Side-chain changes in a minibinder against YxlF

The starting design is an 84-residue minibinder that lays its first helix against the ABC transporter ATP-binding protein YxlF from Burkholderiales, with strands and loops reaching the surrounding surface. All structures and effects on binding described here are computed, not measured.

Target sequence: MLRFENLCKRYDEHILFQGLNFSAGSGCVALDDESGSGKSTLLGILAGTIQADRGEVWIGGHSLRDFPREAKSAIAYVPEDCMTYPDQTGRAYLDDVASIRKTAVTGDILELADRFGLTPHLNKRFEQMSFGTRKKMFLTAAALGNVKVVIADEPVGGLDASARTVLVDLFRTLANHRTVFFSSYDADFSRACEAKAVTFADLG

Starting binder sequence: MKVLIYKHKNIVVALDKDGKGILFLDLTDDNLSIRIGQNGRSLAVLFDLVEEVEIKDPKDEEEIKKKAKEAVKRYEEEEKKREQ

Backbone model:
């Protein structure tokens, strides 16, 4: 379950958004607004990497402000940059995420990675990967453990048709028991995920 | 300027309150520090928040390194007390 109330954010004199409210249980939610509207900033606030100026966020019933460890342990975040340690390999990244979430990289996760075409890249360092390959690593990691909320910033951007199909299946599967909140300009992708489309106007 | 210090094992990442990456540190290598941009968000989600510190000049990497190491030392001392 994802919930936020009265979220406000300003950069200097520029108000990005004011008074955003939302609540959702299991399912996909697509934030479909124009470029430059503050989507990445909102997603960063929900993931606990950007501080809102006002308001509160709850992840799985835990406030990011009052119970940050519990809330963050229930989040999977696919950011726009999809980068990690300079020397970390794809496999080491998956192992580290699994360890933090007290699970392991199982056959199911390796099968998902293979569907994304990642198998030949698992022993490569992230600095050696294309942006699309790094994104697929982060998307695969979102399936690790039992997180309550998946936050994804333009997850379909830069993916080929094959990977797009895998991503739709992944998001629909994750959404059976999780909130999957993502930004996207691609209405066909959002529709394929059966996402509830929202705009900033719908939130505030 | 407020800077958020995040840690996992020996790796430390410093972000501003807007999630902009400032510095990556490996505590086992005193010579390794890397200025980071938005890459820090990916790391900070997985890491523990150690402490919020006040930095006078975000371009002063030595100030950031010093305060981050002090914050981590305080954090580790508190963890030891909880184990007793």
């Amino acid at each position: 379950m994802l919930r936020f109330e009265n979220l406000c954010k300003r950069y200097d004199e520029h108000i990005l958004f004011q008074g955003l409210n939302f609540s959702a249980g299991s399912g996909c939610v697509a934030l479909d607004d124009e470029s430059g509207s503050g989507k990445s900033t909102l997603l960063g606030i929900l993931a606990g990497t950007i501080q809102a100026d006002r308001g509160e966020v709850w992840i799985g019933g835990h406030s990011l402000r009052d119970f940050p460890r519990e809330a963050k342990s229930a989040i999977a975040y696919v950011p726009e940059d999809c980068m990690t340690y300079p020397d970390q390999t794809g496999r080491a990244y998956l192992d580290d995420v699994a360890s933090i979430r007290k699970t392991a990289v199982t056959g199911d996760i390796l099968e998902l990675a293979d569907r994304f075409g990642l198998t030949p890249h698992l022993n490569k360092r992230f600095e050696q990967m294309s942006f699309g390959t790094r994104k697929k690593m982060f998307l695969t990691a979102a399936a690790l453990g039992n997180v309550k909320v998946v936050i994804a910033d333009e997850p379909v951007g830069g993916l080929d048709a094959s990977a797009r199909t895998v991503l739709v299946d992944l998001f629909r599967t994750l959404a059976n028991h999780r909130t999957v909140f993502f930004s996207s300009y691609d209405a066909d992708f959002s529709r394929a995920c059966e996402a509830k489309a929202v705009t900033f106007a719908d939130l505030g | 300027m407020k800077v958020l210090i995040y840690k996992h094992k020996n790796i430390v990442v410093a972000l501003d309150k807007d999630g902009k990456g400032i510095l990556f540190l490996d505590l086992t290598d005193d010579n390794l520090s890397i200025r980071i941009g938005q890459n820090g968000r990916s790391l900070a989600v997985l890491f523990d928040l150690v402490e919020e510190v006040e930095i006078k000049d975000p371009k002063d990497e030595e100030e950031i390194k010093k305060k981050a190491k002090e914050a981590v030392k305080r954090y580790e001392e508190e963890e030891k007390k909880r184990e007793q």

From that helix, binder Ser42 meets target Asp81, Met83 and Phe138, while binder Leu43, Val45 and Leu46 cover a patch that includes target Tyr77, Tyr85, Val97 and Ile100. In a binder loop, Lys17 forms a backbone hydrogen bond with target Gln51, and Asp18 forms a salt bridge with target Lys9.

What happens with Asp18→Leu in that loop and Glu79→Asp in the second helix?

Result: The design ranks worse than the start, and its placement on the target is uncertain. Leucine cannot keep the salt bridge to target Lys9, whereas binder Glu79 only grazes target Arg69. The loop mutation is the likelier cause, though neither is isolated.

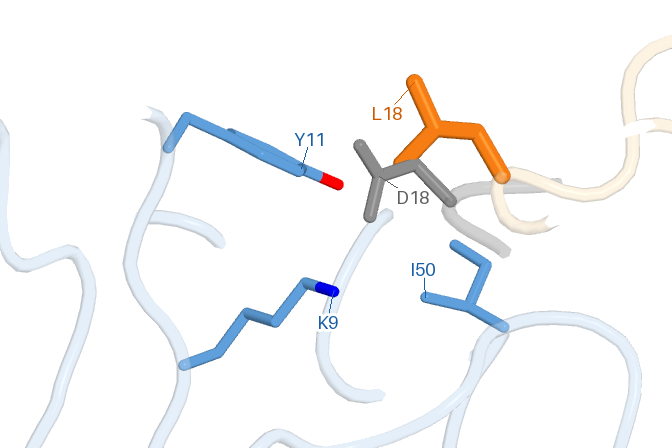
Asp18→Leu near target Lys9, Tyr11 and Ile50, with the old side chain gray, the new one orange and target residues blue. Each close-up shows one of several predicted models, with close polar atoms joined by dashes; some don't hold up in repeat predictions, and the text doesn't count them.

How does the start respond to Asp18→Tyr, Phe24→Trp in the third strand and Gln38→Arg in the first helix?

Result: It comes out behind in the prediction, with no reliable binding arrangement. Tyrosine removes the charge that pairs with target Lys9, and tryptophan adds bulk where binder Phe24 rests on target Tyr85. Either might outweigh any attraction between the new arginine and target Asp81.

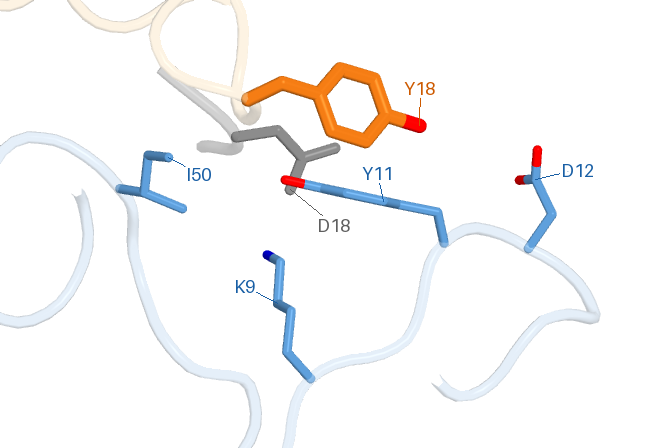
Asp18→Tyr with target Lys9, Tyr11, Asp12 and Ile50.

What about Ile11→Val in the second strand, together with Gln38→Lys?

Result: The pair is predicted to be tolerated, ranking about level with the start, which remains the running best. Binder Val11 touches target Tyr85 and the lysine lies against target Asp81, but these added contacts bring no evident benefit.

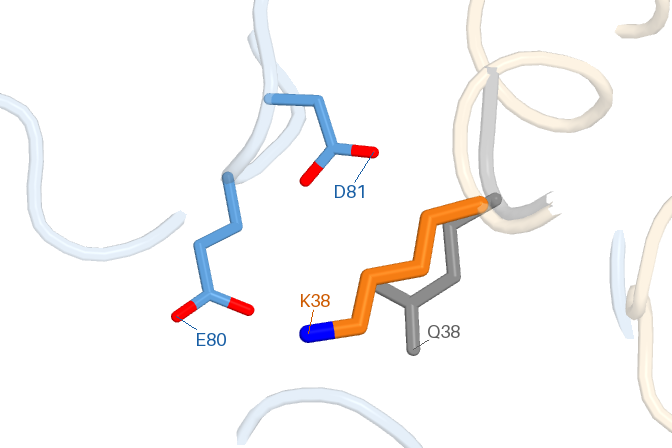
Gln38→Lys beside target Glu80 and Asp81.

What follows from the loop mutations Lys17→Arg and Leu32→Ala, plus Tyr75→Asp in the second helix?

Result: This design ranks far better and becomes the running best. Binder Arg17 keeps the backbone hydrogen bond and packing with target Gln51, without lysine's close approach to the like charge of target Lys9. Binder Asp75 replaces a hydrogen bond to target Arg69 with a salt bridge, while position 32 has no lasting contact before or after. Better charge matching is a plausible reason, but the credit belongs to the three mutations together.

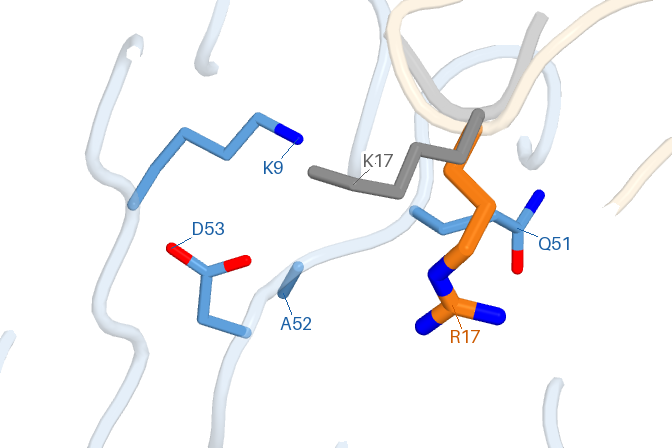
Lys17→Arg among target Lys9, Gln51, Ala52 and Asp53.

How do Arg17→His and Asp75→Glu affect this new design?

Result: They are predicted to be very damaging. Histidine retains the backbone bond to target Gln51 but no longer lies against that residue. Glutamate loses the salt bridge to target Arg69 despite keeping the charge, so side-chain shape and reach may matter at both sites.

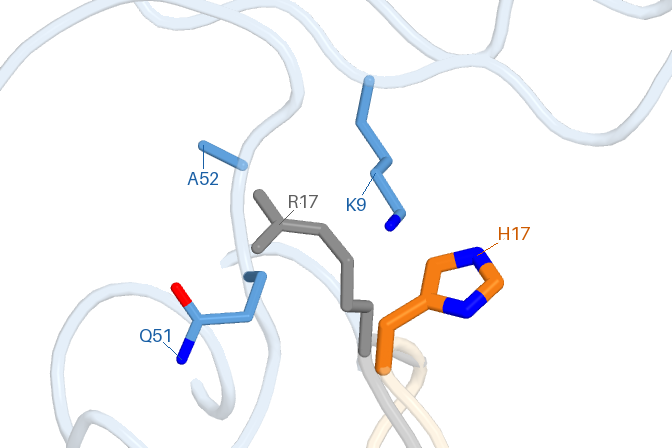
Arg17→His with target Lys9, Gln51 and Ala52.

What is the effect of Ser42→Ile in the first helix, Phe47→Tyr in the following loop and Asp48→Tyr in the fourth strand?

Result: The design ranks worse than the running best. Isoleucine touches more of the target, including Tyr77, Pro79 and Tyr93, but gives up serine's hydrogen bond to the target Met83 backbone. Binder Tyr47 meets target Ile100 and loses a backbone bond to target Lys72, while position 48 stays against target Arg69. The added packing apparently fails to repay the lost interactions.

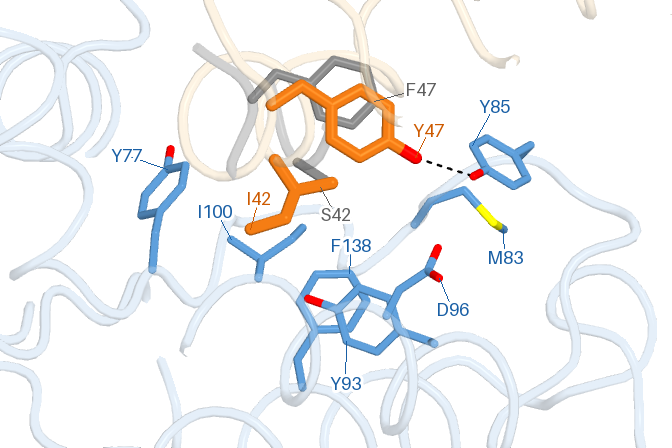
Ser42→Ile and Phe47→Tyr amid target Tyr77, Met83, Tyr93, Ile100 and Phe138.

How does the first helix respond to Ser42→Phe with Val45→Met?

Result: The design falls far behind, and the prediction cannot place it with confidence. Phenylalanine cannot bond to target Met83 as serine does, and methionine is longer than the valine that fits against target Ala47 and Tyr77. Crowding is a reasonable guess.

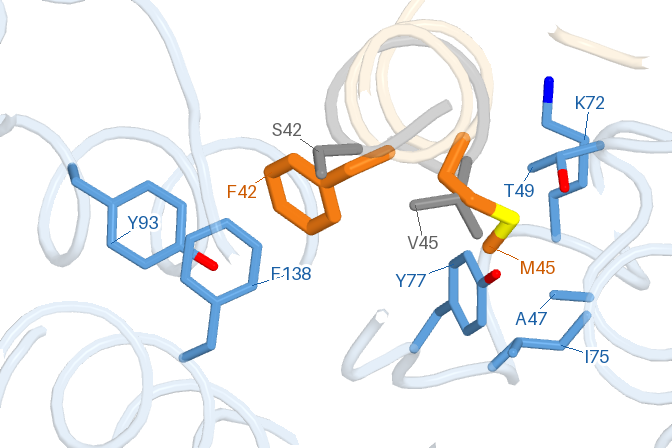
Val45→Met and Ser42→Phe with target Ala47, Lys72, Tyr77 and Phe138.

What happens when the strand mutations His8→Ser and Ile11→Tyr accompany Arg17→Lys?

Result: The combination ranks far worse and yields no dependable complex. In the running best, binder His8 rests on target Ile100 and binder Ile11 on target Tyr85. Shrinking one and enlarging the other may spoil that fit, while lysine may restore the repulsion with target Lys9.

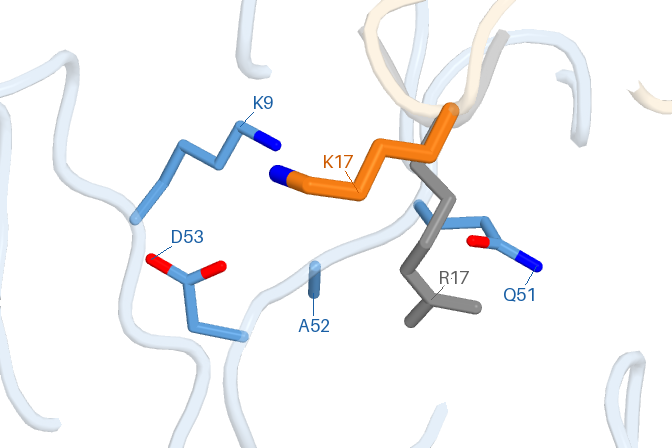
Arg17→Lys near target Lys9, Gln51, Ala52 and Asp53.

What does Leu15→Val do on its own in the second strand?

Result: It is predicted to be damaging. The shorter side chain loses a glancing contact with target Thr49, and binder Leu46 and Leu49 lose contact with target Val97 and Pro68, respectively. Binder Leu15 may therefore help position the binding surface.

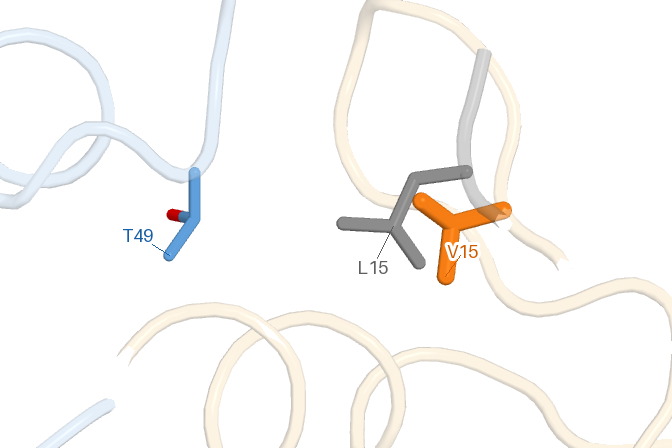
Leu15→Val beside target Thr49.

Where does a design with His8→Leu and the first-helix mutations Arg41→Leu and Ser42→Phe rank?

Result: It ranks far worse, with its position on the target unresolved. The mutations replace side chains that meet target Ile100, Thr49, Ile50 and Met83. Both designs carrying binder Phe42 fare badly, which suggests a poor fit there, although neither tests it alone.

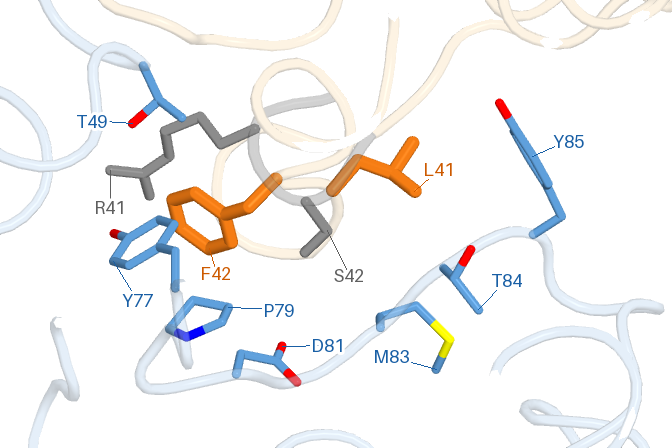
Ser42→Phe and Arg41→Leu with target Thr49, Tyr77, Asp81 and Met83.

What if the only mutation is Arg17→Glu?

Result: This charge reversal is predicted to be highly damaging, leaving no trustworthy placement. Glutamate could in principle make the same backbone bond to target Gln51, so the side chain appears to matter. Arginine's packing against that residue may help hold the loop in place.

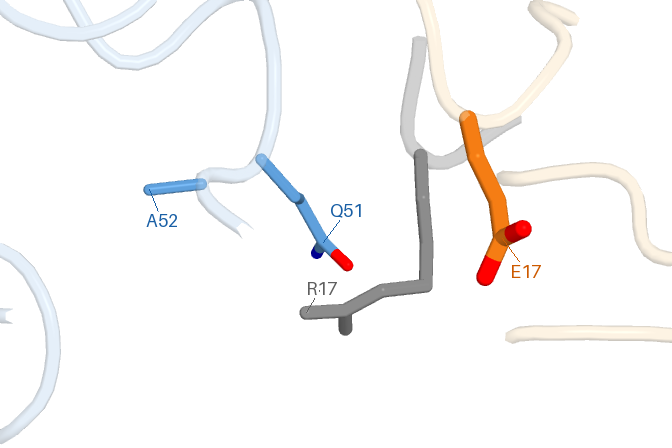
Arg17→Glu next to target Gln51 and Ala52.

How does Ser33→Pro, in the loop before the first helix, affect the ranking?

Result: The design comes out ahead in the prediction and becomes the running best. Neither residue makes a lasting target contact, so the contacts do not explain the gain. Proline restricts the backbone and might steady the loop.

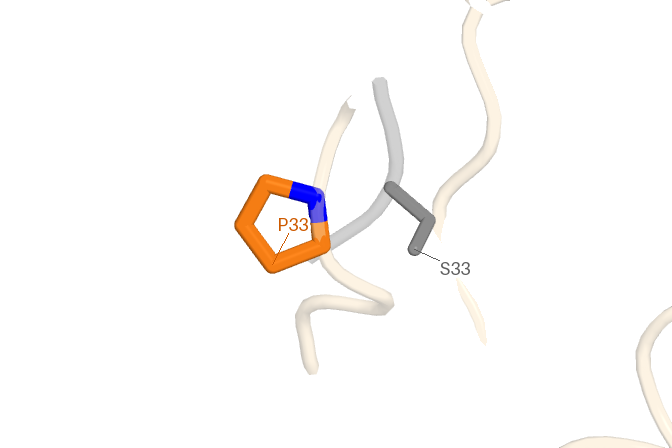
Ser33→Pro, with no target residue close enough to be drawn.

With binder Pro33 in place, what comes of Ser42→Asn and Asp75→Tyr?

Result: The design ranks better, and both mutations are carried forward. Asparagine keeps the contact with target Phe138 and the bond to the target Met83 backbone, adding a bond to the target Asp81 backbone and contact with target Pro79. Binder Asp75 has no steady partner by this stage, and tyrosine restores the hydrogen bond to target Arg69. Either mutation, or both, could account for the gain.

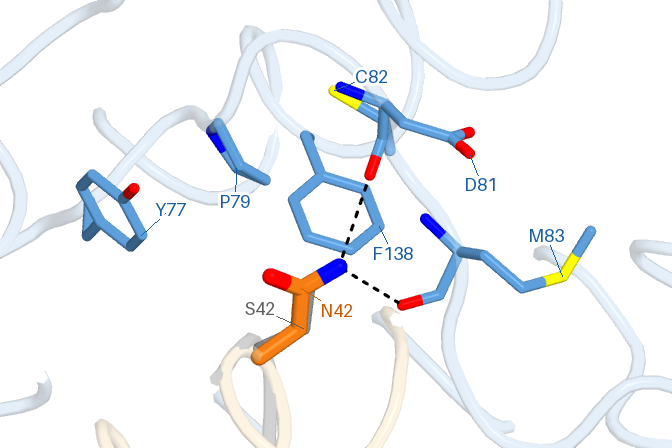
Ser42→Asn among target Pro79, Asp81, Met83 and Phe138.

How do Leu15→Met and Asp18→Tyr compare with the running best?

Result: They come out far behind in the prediction. Methionine, like leucine, only brushes target Thr49. Tyrosine stays against target Tyr11 but forfeits the salt bridge to target Lys9, and neighbouring binder Arg17 loses its hold on target Gln51. This suggests that the two loop residues work as a unit.

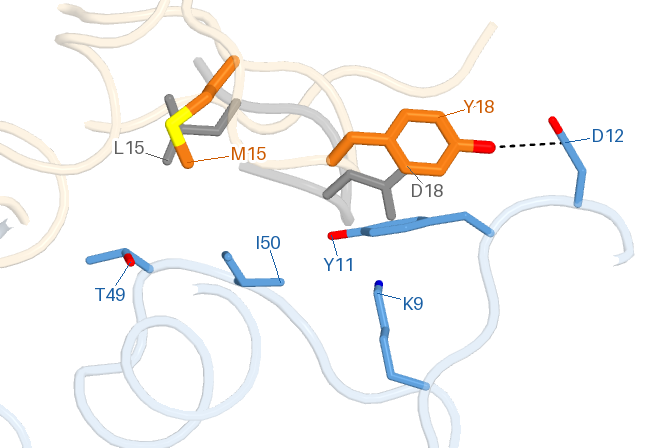
Asp18→Tyr and Leu15→Met with target Lys9, Tyr11 and Thr49.

What is the outcome of Asp18→Glu with Leu49→Glu in the fourth strand?

Result: The design ranks far worse. Binder Glu18 keeps the salt bridge to target Lys9 and adds a hydrogen bond to target Tyr11, but binder Glu49 only skims target Pro68, where leucine makes a nonpolar contact. Binder Tyr6, Arg17 and Asn39 also lose hydrogen bonds to the target backbone. Either the charge at 49 or the longer side chain at 18 may shift the interface.

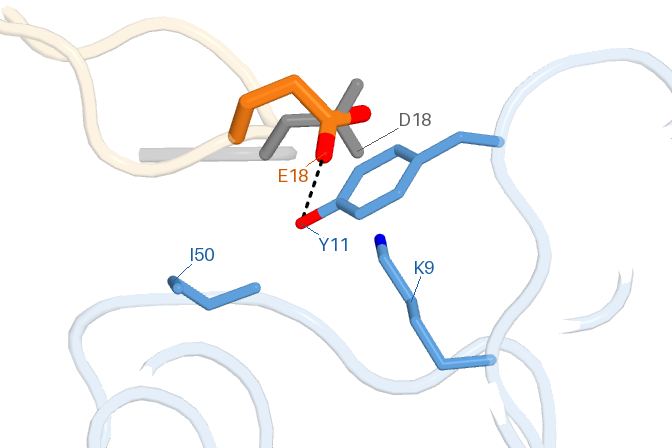
Asp18→Glu near target Lys9, Tyr11 and Ile50.

The best design overall carries Lys17→Arg, Leu32→Ala, Ser33→Pro and Ser42→Asn, with position 75 back at tyrosine. It ranks far better than the start, and its interface is predicted with confidence.

Final binder sequence: MKVLIYKHKNIVVALDRDGKGILFLDLTDDNAPIRIGQNGRNLAVLFDLVEEVEIKDPKDEEEIKKKAKEAVKRYEEEEKKREQ

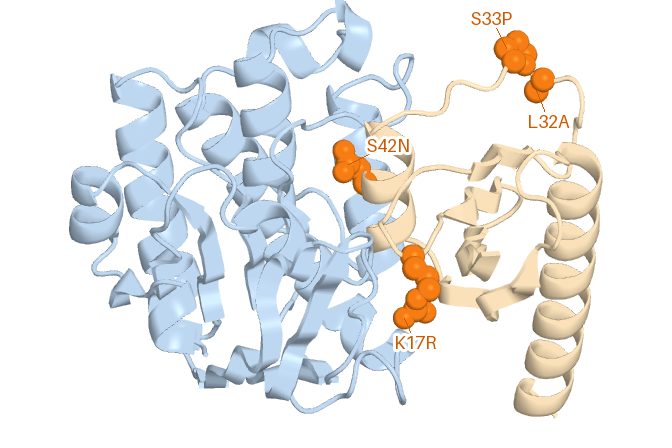
The final complex, with the target pale blue, the binder pale orange and side chains that differ from the start as orange spheres.

The predictions favor a binder helix that combines nonpolar packing with a compact polar residue. Binder Leu43, Val45 and Leu46 cover target Tyr85, Tyr77, Val97 and Ile100, supported by binder His8 and Phe24, while binder Asn42 bonds to the backbone of target Asp81 and Met83. In the binder loop, they favor arginine at 17 against target Gln51 and aspartate at 18 paired with target Lys9. Around these, the best design has leucine at 49 on target Pro68, a hydrogen-bonding side chain at 75 facing target Arg69, and proline at 33 away from the interface.

The clearest things to avoid in the binder are glutamate at 17 and valine at 15, each predicted to be damaging alone. Designs with combined mutations also argue against large nonpolar residues at 42, loss of the negative charge at 18 and glutamate at 49.